A tryptophan sits in a loop of this ASCH domain-containing protein from Actinomycetes, within a site that also offers small alanines and glycines, a few hydrophobic side chains and several acidic ones. The binder is a 123-residue nanobody, and residues are numbered sequentially along each chain, not by an antibody scheme. All structures here are model-generated, and all effects on binding are predicted from them, not measured.

The target sequence is: MSASPTVEEFWAEVRTALPGLPEAVPEAWAFGATPDHADGLLALVLEGTKTATASSLWDLEHTGDPVPGVGELSIILDGRGVPRALLETTAVEVVAFDEVSESHAFAEGEGDRSLAQWREVHEHYWRAYSASPRGFESRMPIVCERLKLRYAEGRAASTARP

The starting nanobody is: DVQLVESGGGLVQPGGSLRLSCAASGRTDSLYAMGWFRQAPGKEREFIGAIFWSSGSIYYALSEYGRFTISRDNSKNTLYLQMNSLRPEDTAVYYCAASSSPGRRLRSAFEYWGQGTLVTVSS

Structure prediction before any mutation:
Amino acid sequence: MSASPTVEEFWAEVRTALPGLPEAVPEAWAFGATPDHADGLLALVLEGTKTATASSLWDLEHTGDPVPGVGELSIILDGRGVPRALLETTAVEVVAFDEVSESHAFAEGEGDRSLAQWREVHEHYWRAYSASPRGFESRMPIVCERLKLRYAEGRAASTARP
Amino acid sequence: DVQLVESGGGLVQPGGSLRLSCAASGRTDSLYAMGWFRQAPGKEREFIGAIFWSSGSIYYALSEYGRFTISRDNSKNTLYLQMNSLRPEDTAVYYCAASSSPGRRLRSAFEYWGQGTLVTVSS
Repeated sequence: MSASPTVEEFWAEVRTALPGLPEAVPEAWAFGATPDHADGLLALVLEGTKTATASSLWDLEHTGDPVPGVGELSIILDGRGVPRALLETTAVEVVAFDEVSESHAFAEGEGDRSLAQWREVHEHYWRAYSASPRGFESRMPIVCERLKLRYAEGRAASTARP
Repeated sequence: DVQLVESGGGLVQPGGSLRLSCAASGRTDSLYAMGWFRQAPGKEREFIGAIFWSSGSIYYALSEYGRFTISRDNSKNTLYLQMNSLRPEDTAVYYCAASSSPGRRLRSAFEYWGQGTLVTVSS
């Protein structure tokens, strides 16, 4: 079987399909903390269910990563590190964990899409996987992003997926 | 745990080439990615790029793409960095790193680190 595309090969494919994108390769990353989790969350993005994500500001500070900016492009990898999608950050808000909105929880697309389930899942997630030694606290600052799917698997996202 | 051992560093003249190796051992069956970083004296550690172990997909930090090539030998669990057209500003300790899980930022996802190999580019 032939090898999966590199991130650079994927970017070239995307730029051919979507004129006007920059030459610079966007940062590539995967959702979640395990390969299966990454695949599951990517699937929600690809089907249009997941249009938001959340990050711990404490984790970003701990690792030296910047807070994402509006308009920032991201190449999303599946659980095996294969590039699958291009996302654009369309809104950014920083709020305390206990002030994350029902609208954001619904947009994340997980489970029953309720705020209650979002809180349960994300408290568990940050207790288990946070990079910051501060871990989880109900007042921790959460970077809430809205996301637009721009391209997936050889298709510009401006059209409905089949 | 994963253990990483870099080799191939040394003194090289400007314009020269070096190939760094990083051998992985231990619990290598769960490797997600391996990558290269460098740290010049007085500078922050800089991400060079990574290879995703299952797929072979490669990601490069933009500034180093043209002169540096990442590759691997799966049968030996070994990561390589081919560095060409070396310049004095490439002088740094080069680190191999590995991850057993994906993360939001690839450059911050690495849990396992080698001890580094010194590359000095000087006439």

Each design makes one edit to the baseline, the best nanobody so far, beginning with this one.

Is Ser57→Lys a predicted gain, a loss or neutral for binding? A loss. In the baseline, this CDR2 serine hydrogen-bonds to the backbone of the target's Pro5 and Val7. The lysine variant cannot be placed reliably, so its contacts are unknown, but a long, charged side chain is probably a poor substitute for a short hydroxyl so close to the target's main chain.

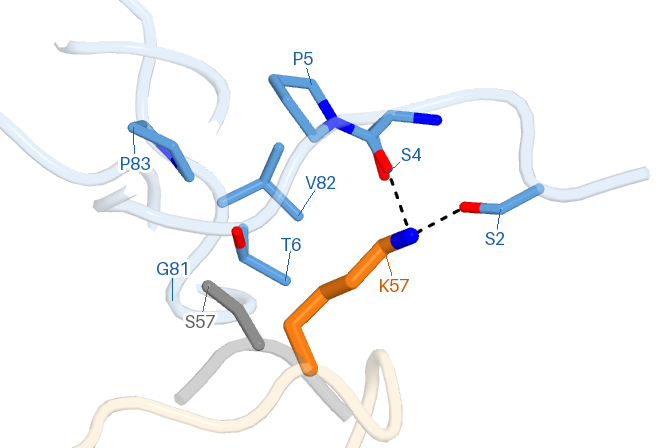
Ser57→Lys near the target's Pro5, Thr6 and Val82, with the old side chain gray, the new one orange and target residues blue. These views use one predicted model apiece and draw its polar contacts as dashes; the text counts only contacts that most of the models share.

Is Tyr32→Gln expected to harm binding? Yes, it is likely harmful. The tyrosine, in CDR1, rests against the target's Gly81, and the model gives no dependable picture of its replacement. Glycine leaves the backbone exposed for a flat ring to cover, which a flexible glutamine may do less well.

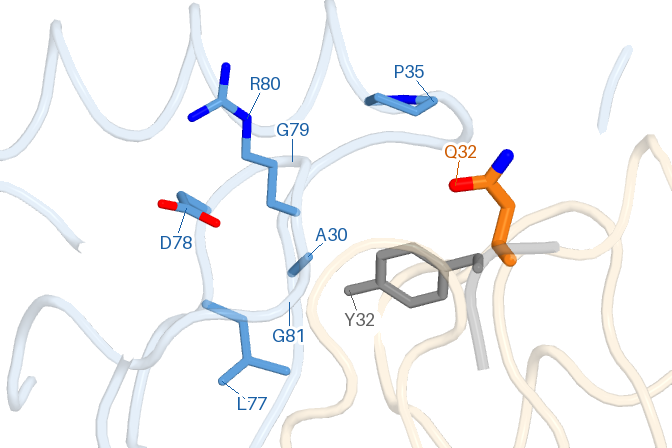
Tyr32→Gln beside the target's Pro35 and Leu77 to Gly81.

Does Arg107→Asn come out better, worse or tied in the prediction? Worse. This CDR3 arginine forms a salt bridge with the target's Asp65. Where the asparagine would sit is uncertain, but it is shorter and uncharged, so losing the charge pair is a plausible cause.

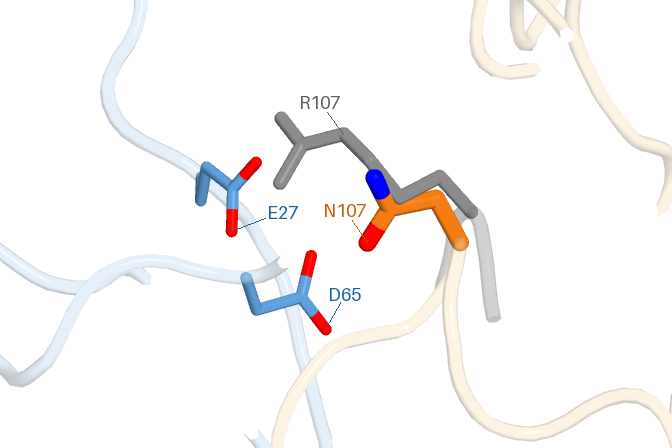
Arg107→Asn with the target's Glu27 and Asp65.

Is the Tyr32→Ser design predicted to be a stronger binder? No, a weaker one. The CDR1 ring that lies against the target's Gly81 is removed, and no trustworthy arrangement emerges for the serine. Serine keeps a hydroxyl, which suggests that this group is not enough without tyrosine's reach and surface.

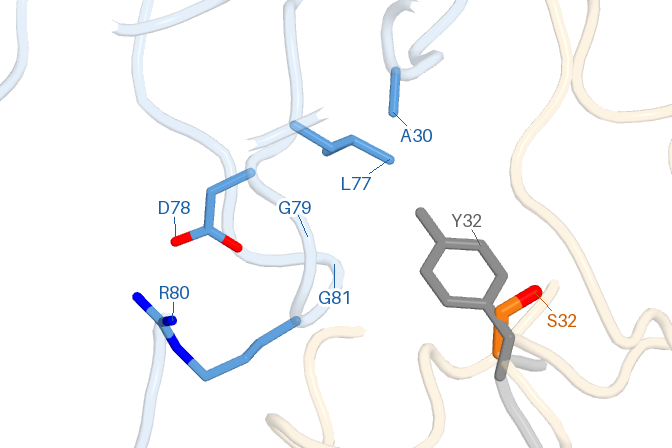
Tyr32→Ser facing the target's Ala30 and Leu77 to Gly81.

Should Ile58→Thr count as a gain, a loss or neutral for computed binding? A gain, and the threonine joins the baseline. The CDR2 isoleucine makes a backbone-to-backbone hydrogen bond with the target's Val7, whereas the threonine only brushes the target's Thr6, Val7 and Glu8. These contacts do not explain the improvement. Threonine keeps the branched shape that suits an extended chain while being smaller and more polar, which may help here.

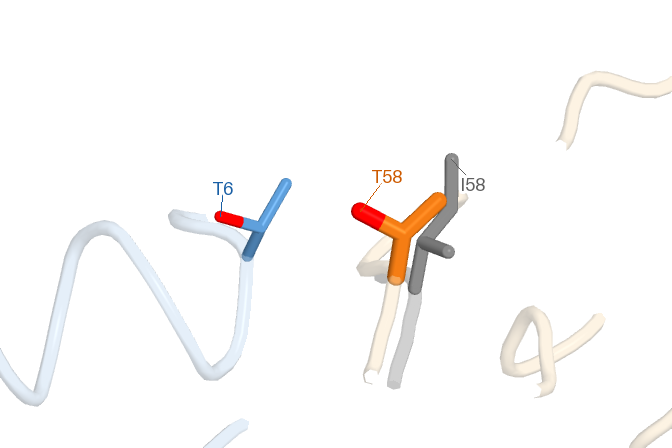
Ile58→Thr next to the target's Thr6.

Is Phe52→Leu likely to hurt modelled binding? Yes, and by a wide margin. The CDR2 phenylalanine presses against the target's Leu77 and Gly81, while the leucine variant finds no convincing fit. Leucine is also hydrophobic, so the position seems to depend on the size and flat shape of the phenyl ring.

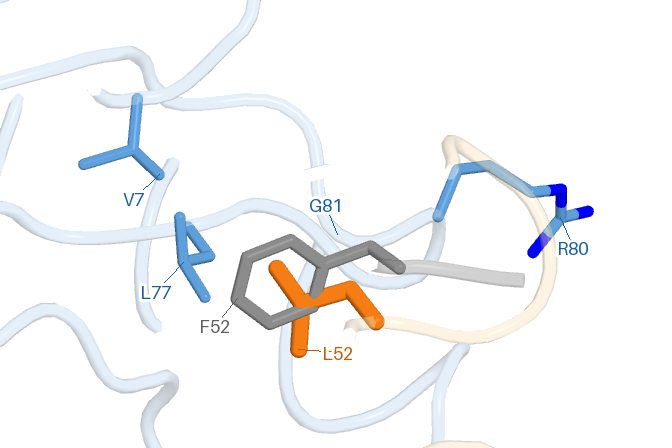
Phe52→Leu among the target's Val7, Leu77, Arg80 and Gly81.

Which describes the prediction for Tyr59→Ala: better, worse or a tie? Worse. In the baseline this CDR2 tyrosine covers the target's Val7 and Ala28. The variant's geometry is unresolved, but a lone methyl group is unlikely to span both of these nonpolar side chains.

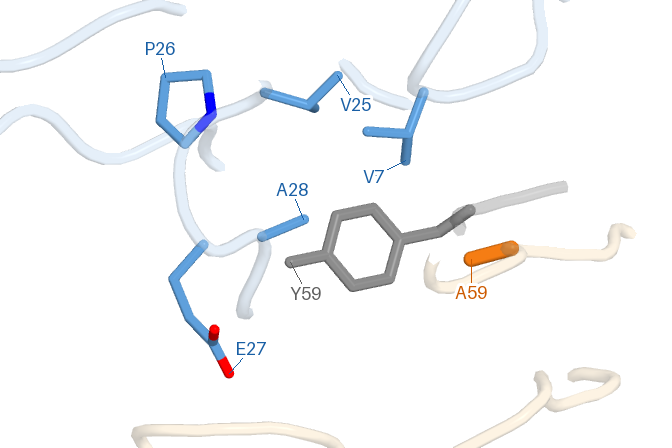
Tyr59→Ala with the target's Val7 and Val25 to Ala28.

Does Pro102→Val make a stronger binder in the model? Yes, a far stronger one, and it becomes the baseline. The CDR3 proline lies against the target's Ala30, Ala33 and Thr34. Valine keeps those contacts and adds a backbone-to-backbone hydrogen bond with Ala33. Proline has no amide hydrogen and restricts the chain, so valine probably frees the backbone to pair with the target while still supplying compact nonpolar bulk.

Contacts also appear elsewhere. The nanobody's Tyr32 now touches the target's Arg80 and hydrogen-bonds to the backbone of its Asp78, and the backbone of framework Tyr60 bonds to the target's Glu8.

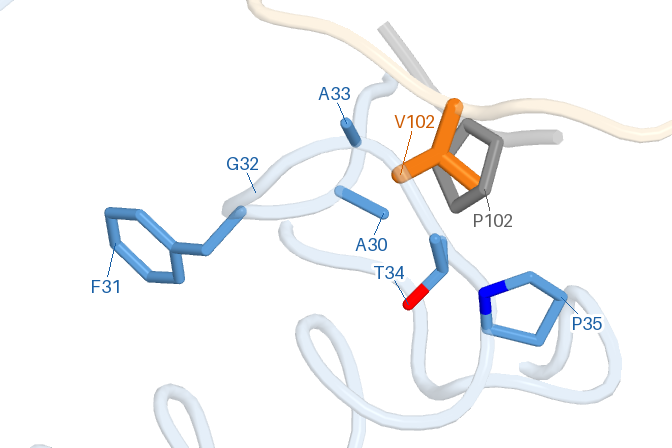
Pro102→Val along the target loop from Ala30 to Pro35.

Is Tyr32→Pro a gain, a loss or neutral for predicted binding? A large loss. By now the CDR1 tyrosine contacts the target's Pro35, Gly79, Arg80 and Gly81, besides bonding to the Asp78 backbone. Proline merely grazes Pro35, having neither the reach nor the hydroxyl. A new contact between the nanobody's Ser101 and the target's Ala33 evidently does not compensate.

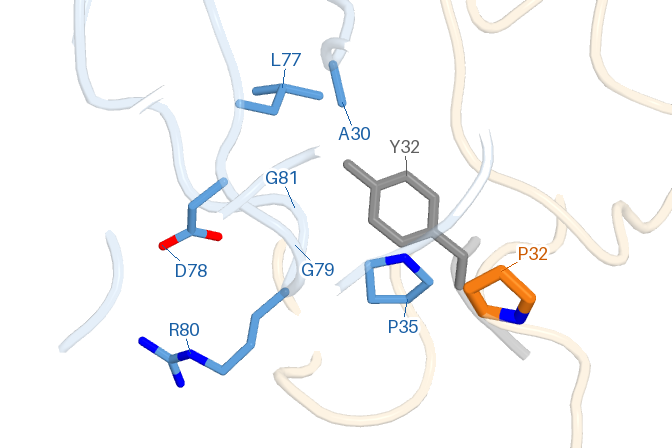
Tyr32→Pro beside the target's Pro35 and Asp78 to Gly81.

Would Phe52→Tyr be expected to damage binding? Yes, severely. Either ring at this CDR2 position meets the target's Leu77 and Gly81, so the local contacts do not account for the drop. The differences lie in CDR3, where Arg104 loses its contact with the target's Pro68 and a salt bridge to its Glu72, and Arg105 loses a hydrogen bond to the target's Pro66 backbone. Accommodating the added hydroxyl may shift how the nanobody sits.

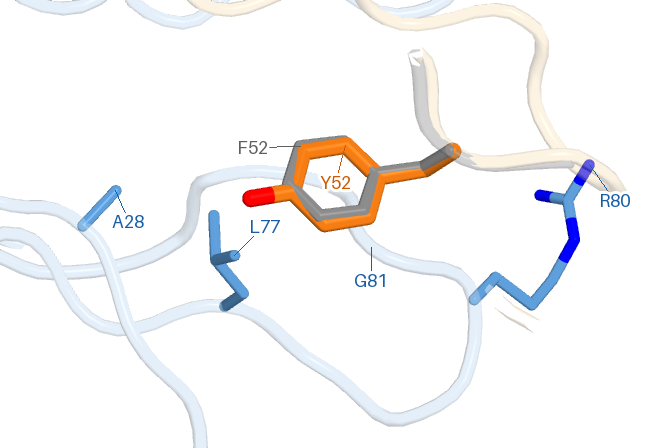
Phe52→Tyr among the target's Ala28, Leu77, Arg80 and Gly81.

Is Val102→Ala computed to be better, worse or level? Far worse. Alanine at this CDR3 position keeps the backbone hydrogen bond with the target's Ala33 and still touches its Ala30, but no longer packs against Ala33 or Thr34. Elsewhere, the nanobody's Tyr32 parts from the target's Arg80, and the nanobody's Arg105 gains packing against target Glu27 while losing its bond to target Pro66. The backbone bond alone therefore seems insufficient, and valine's branched side chain probably matters too.

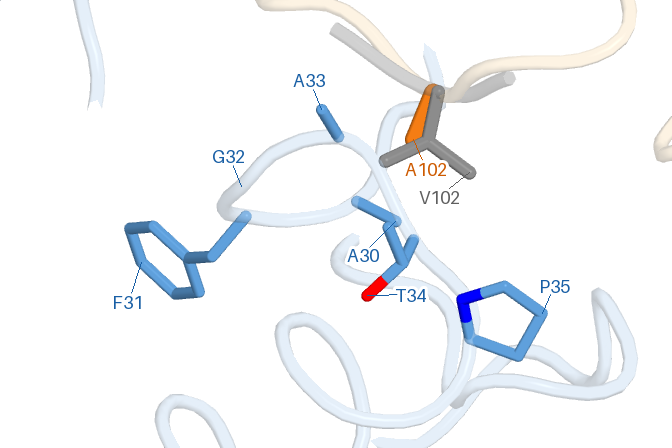
Val102→Ala against the target's Ala30, Ala33 and Thr34.

Is the Arg105→Tyr design expected to bind more strongly? Yes, and it is carried forward as the baseline. The CDR3 arginine forms salt bridges with the target's Glu27 and Glu72, touches its Asp65 and hydrogen-bonds to its Pro66 backbone. Tyrosine gives up the salt bridges, keeps that hydrogen bond and lies against the target's Glu27, Leu60, Asp65 and Pro66. Even among acidic residues, a broadly fitting ring may be worth more than charge pairs that compete with water.

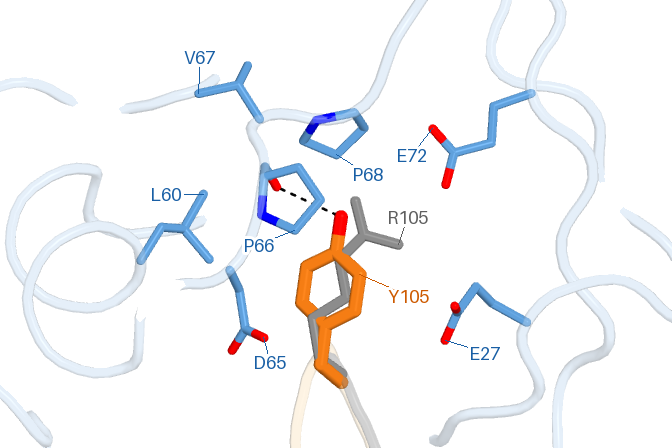
Arg105→Tyr with the target's Glu27, Leu60, Asp65, Pro66 and Glu72.

Does Arg104→Asp rate as a gain, a loss or neutral in modelled binding? A heavy loss. This CDR3 arginine lies against the target's Trp29, the loop tryptophan, and its Pro68, and forms a salt bridge with its Glu145. The model cannot settle on a position for the variant. Aspartate is probably too short for the same packing, and its negative charge could repel Glu145.

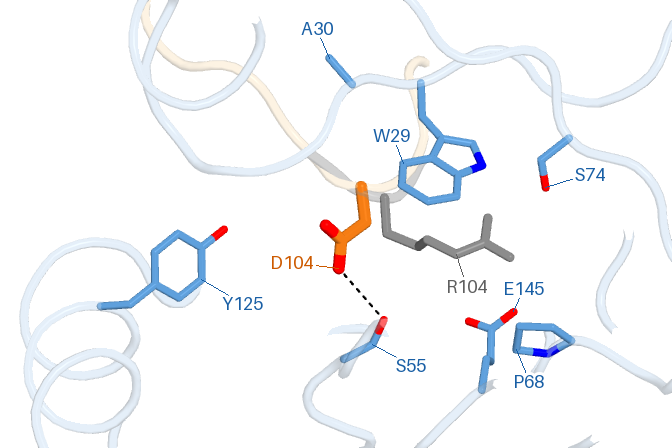
Arg104→Asp near the target's Trp29, Pro68 and Glu145.

Is Tyr105→Glu predicted to be harmful to binding? Yes, very harmful. The edit removes the CDR3 ring that covers the target's Glu27, Leu60, Asp65 and Pro66, and no reliable contacts can be assigned to the glutamate. Unlike tyrosine and arginine, its charged side chain cannot donate a hydrogen bond to the Pro66 backbone, and it would likely be repelled by its acidic neighbors.

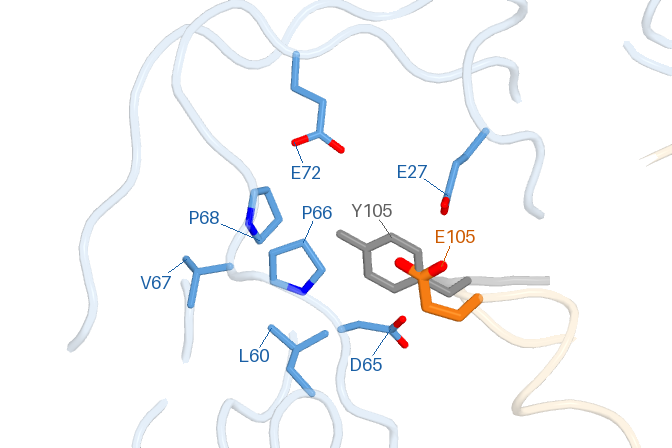
Tyr105→Glu with the target's Glu27, Asp65, Pro66 and Glu72.

Better, worse or tied: where does the prediction put Ser108→Val? Much worse. The CDR3 serine touches the target's Thr63 and hydrogen-bonds to its Asp65. The variant's own placement is in doubt, but valine lacks the hydroxyl and would presumably put nonpolar bulk beside a charged group.

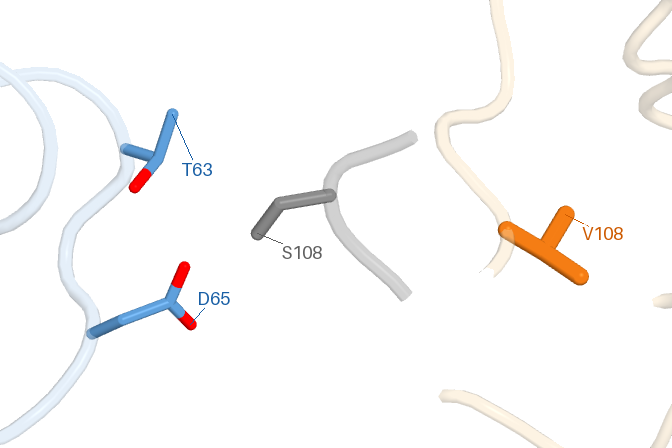
Ser108→Val, laid onto the baseline's pose, beside the target's Thr63 and Asp65.

Does Gly103→Ile give a stronger predicted binder? No, a far weaker one. The CDR3 glycine makes only glancing contact with the target's Trp29, Ala30 and Gly32, and isoleucine just skims the first two. Farther away, the backbones of the nanobody's Thr58 and Tyr60 lose their hydrogen bonds to the target's Val7 and Glu8, respectively. Glycine may permit a loop shape or close approach that a bulky residue disturbs.

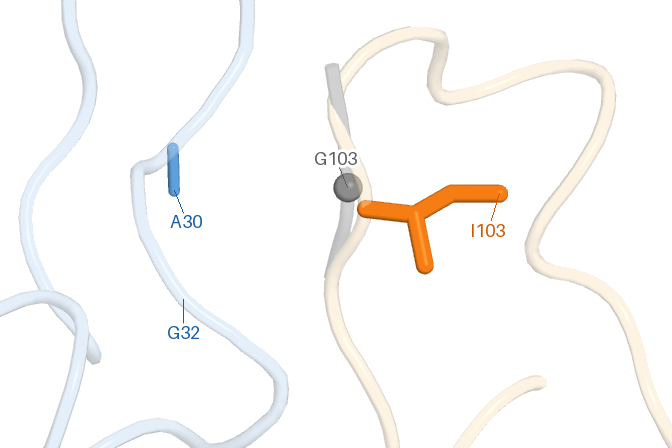
Gly103→Ile next to the target's Ala30 and Gly32.

Which design ranks highest overall? It is the one carrying Ile58→Thr, Pro102→Val and Arg105→Tyr. It is predicted to bind far better than the starting nanobody, and its interface is modelled with confidence.

Its sequence is: DVQLVESGGGLVQPGGSLRLSCAASGRTDSLYAMGWFRQAPGKEREFIGAIFWSSGSTYYALSEYGRFTISRDNSKNTLYLQMNSLRPEDTAVYYCAASSSVGRYLRSAFEYWGQGTLVTVSS

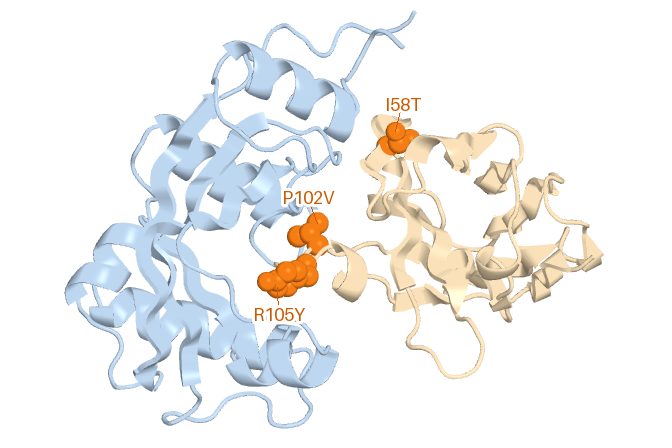
The whole final complex, with the target pale blue, the nanobody pale orange and its edited Thr58, Val102 and Tyr105 side chains as orange spheres.

What does this target want from a binder? In CDR3, the predictions favor valine at 102, which both packs against the target's Ala30 to Thr34 loop and bonds to its backbone, followed by glycine at 103. They favor arginine at 104 for the target's Trp29 and Glu145, and tyrosine at 105 for its Leu60 and Pro66. The target's Asp65 is served by a positive charge at 107 and a small hydroxyl at 108.

Outside CDR3, they favor aromatic rings: the nanobody's Tyr32 and Phe52 around the target's Gly81, and the nanobody's Tyr59 over the target's Val7 and Ala28. Small polar residues, serine at 57 and threonine at 58, suit the stretch near the target's N-terminus. The predictions argue against replacing those rings with nonaromatic side chains, adding a hydroxyl at 52, adding bulk at 57, 103 or 108, and bringing negative charge to 104 or 105.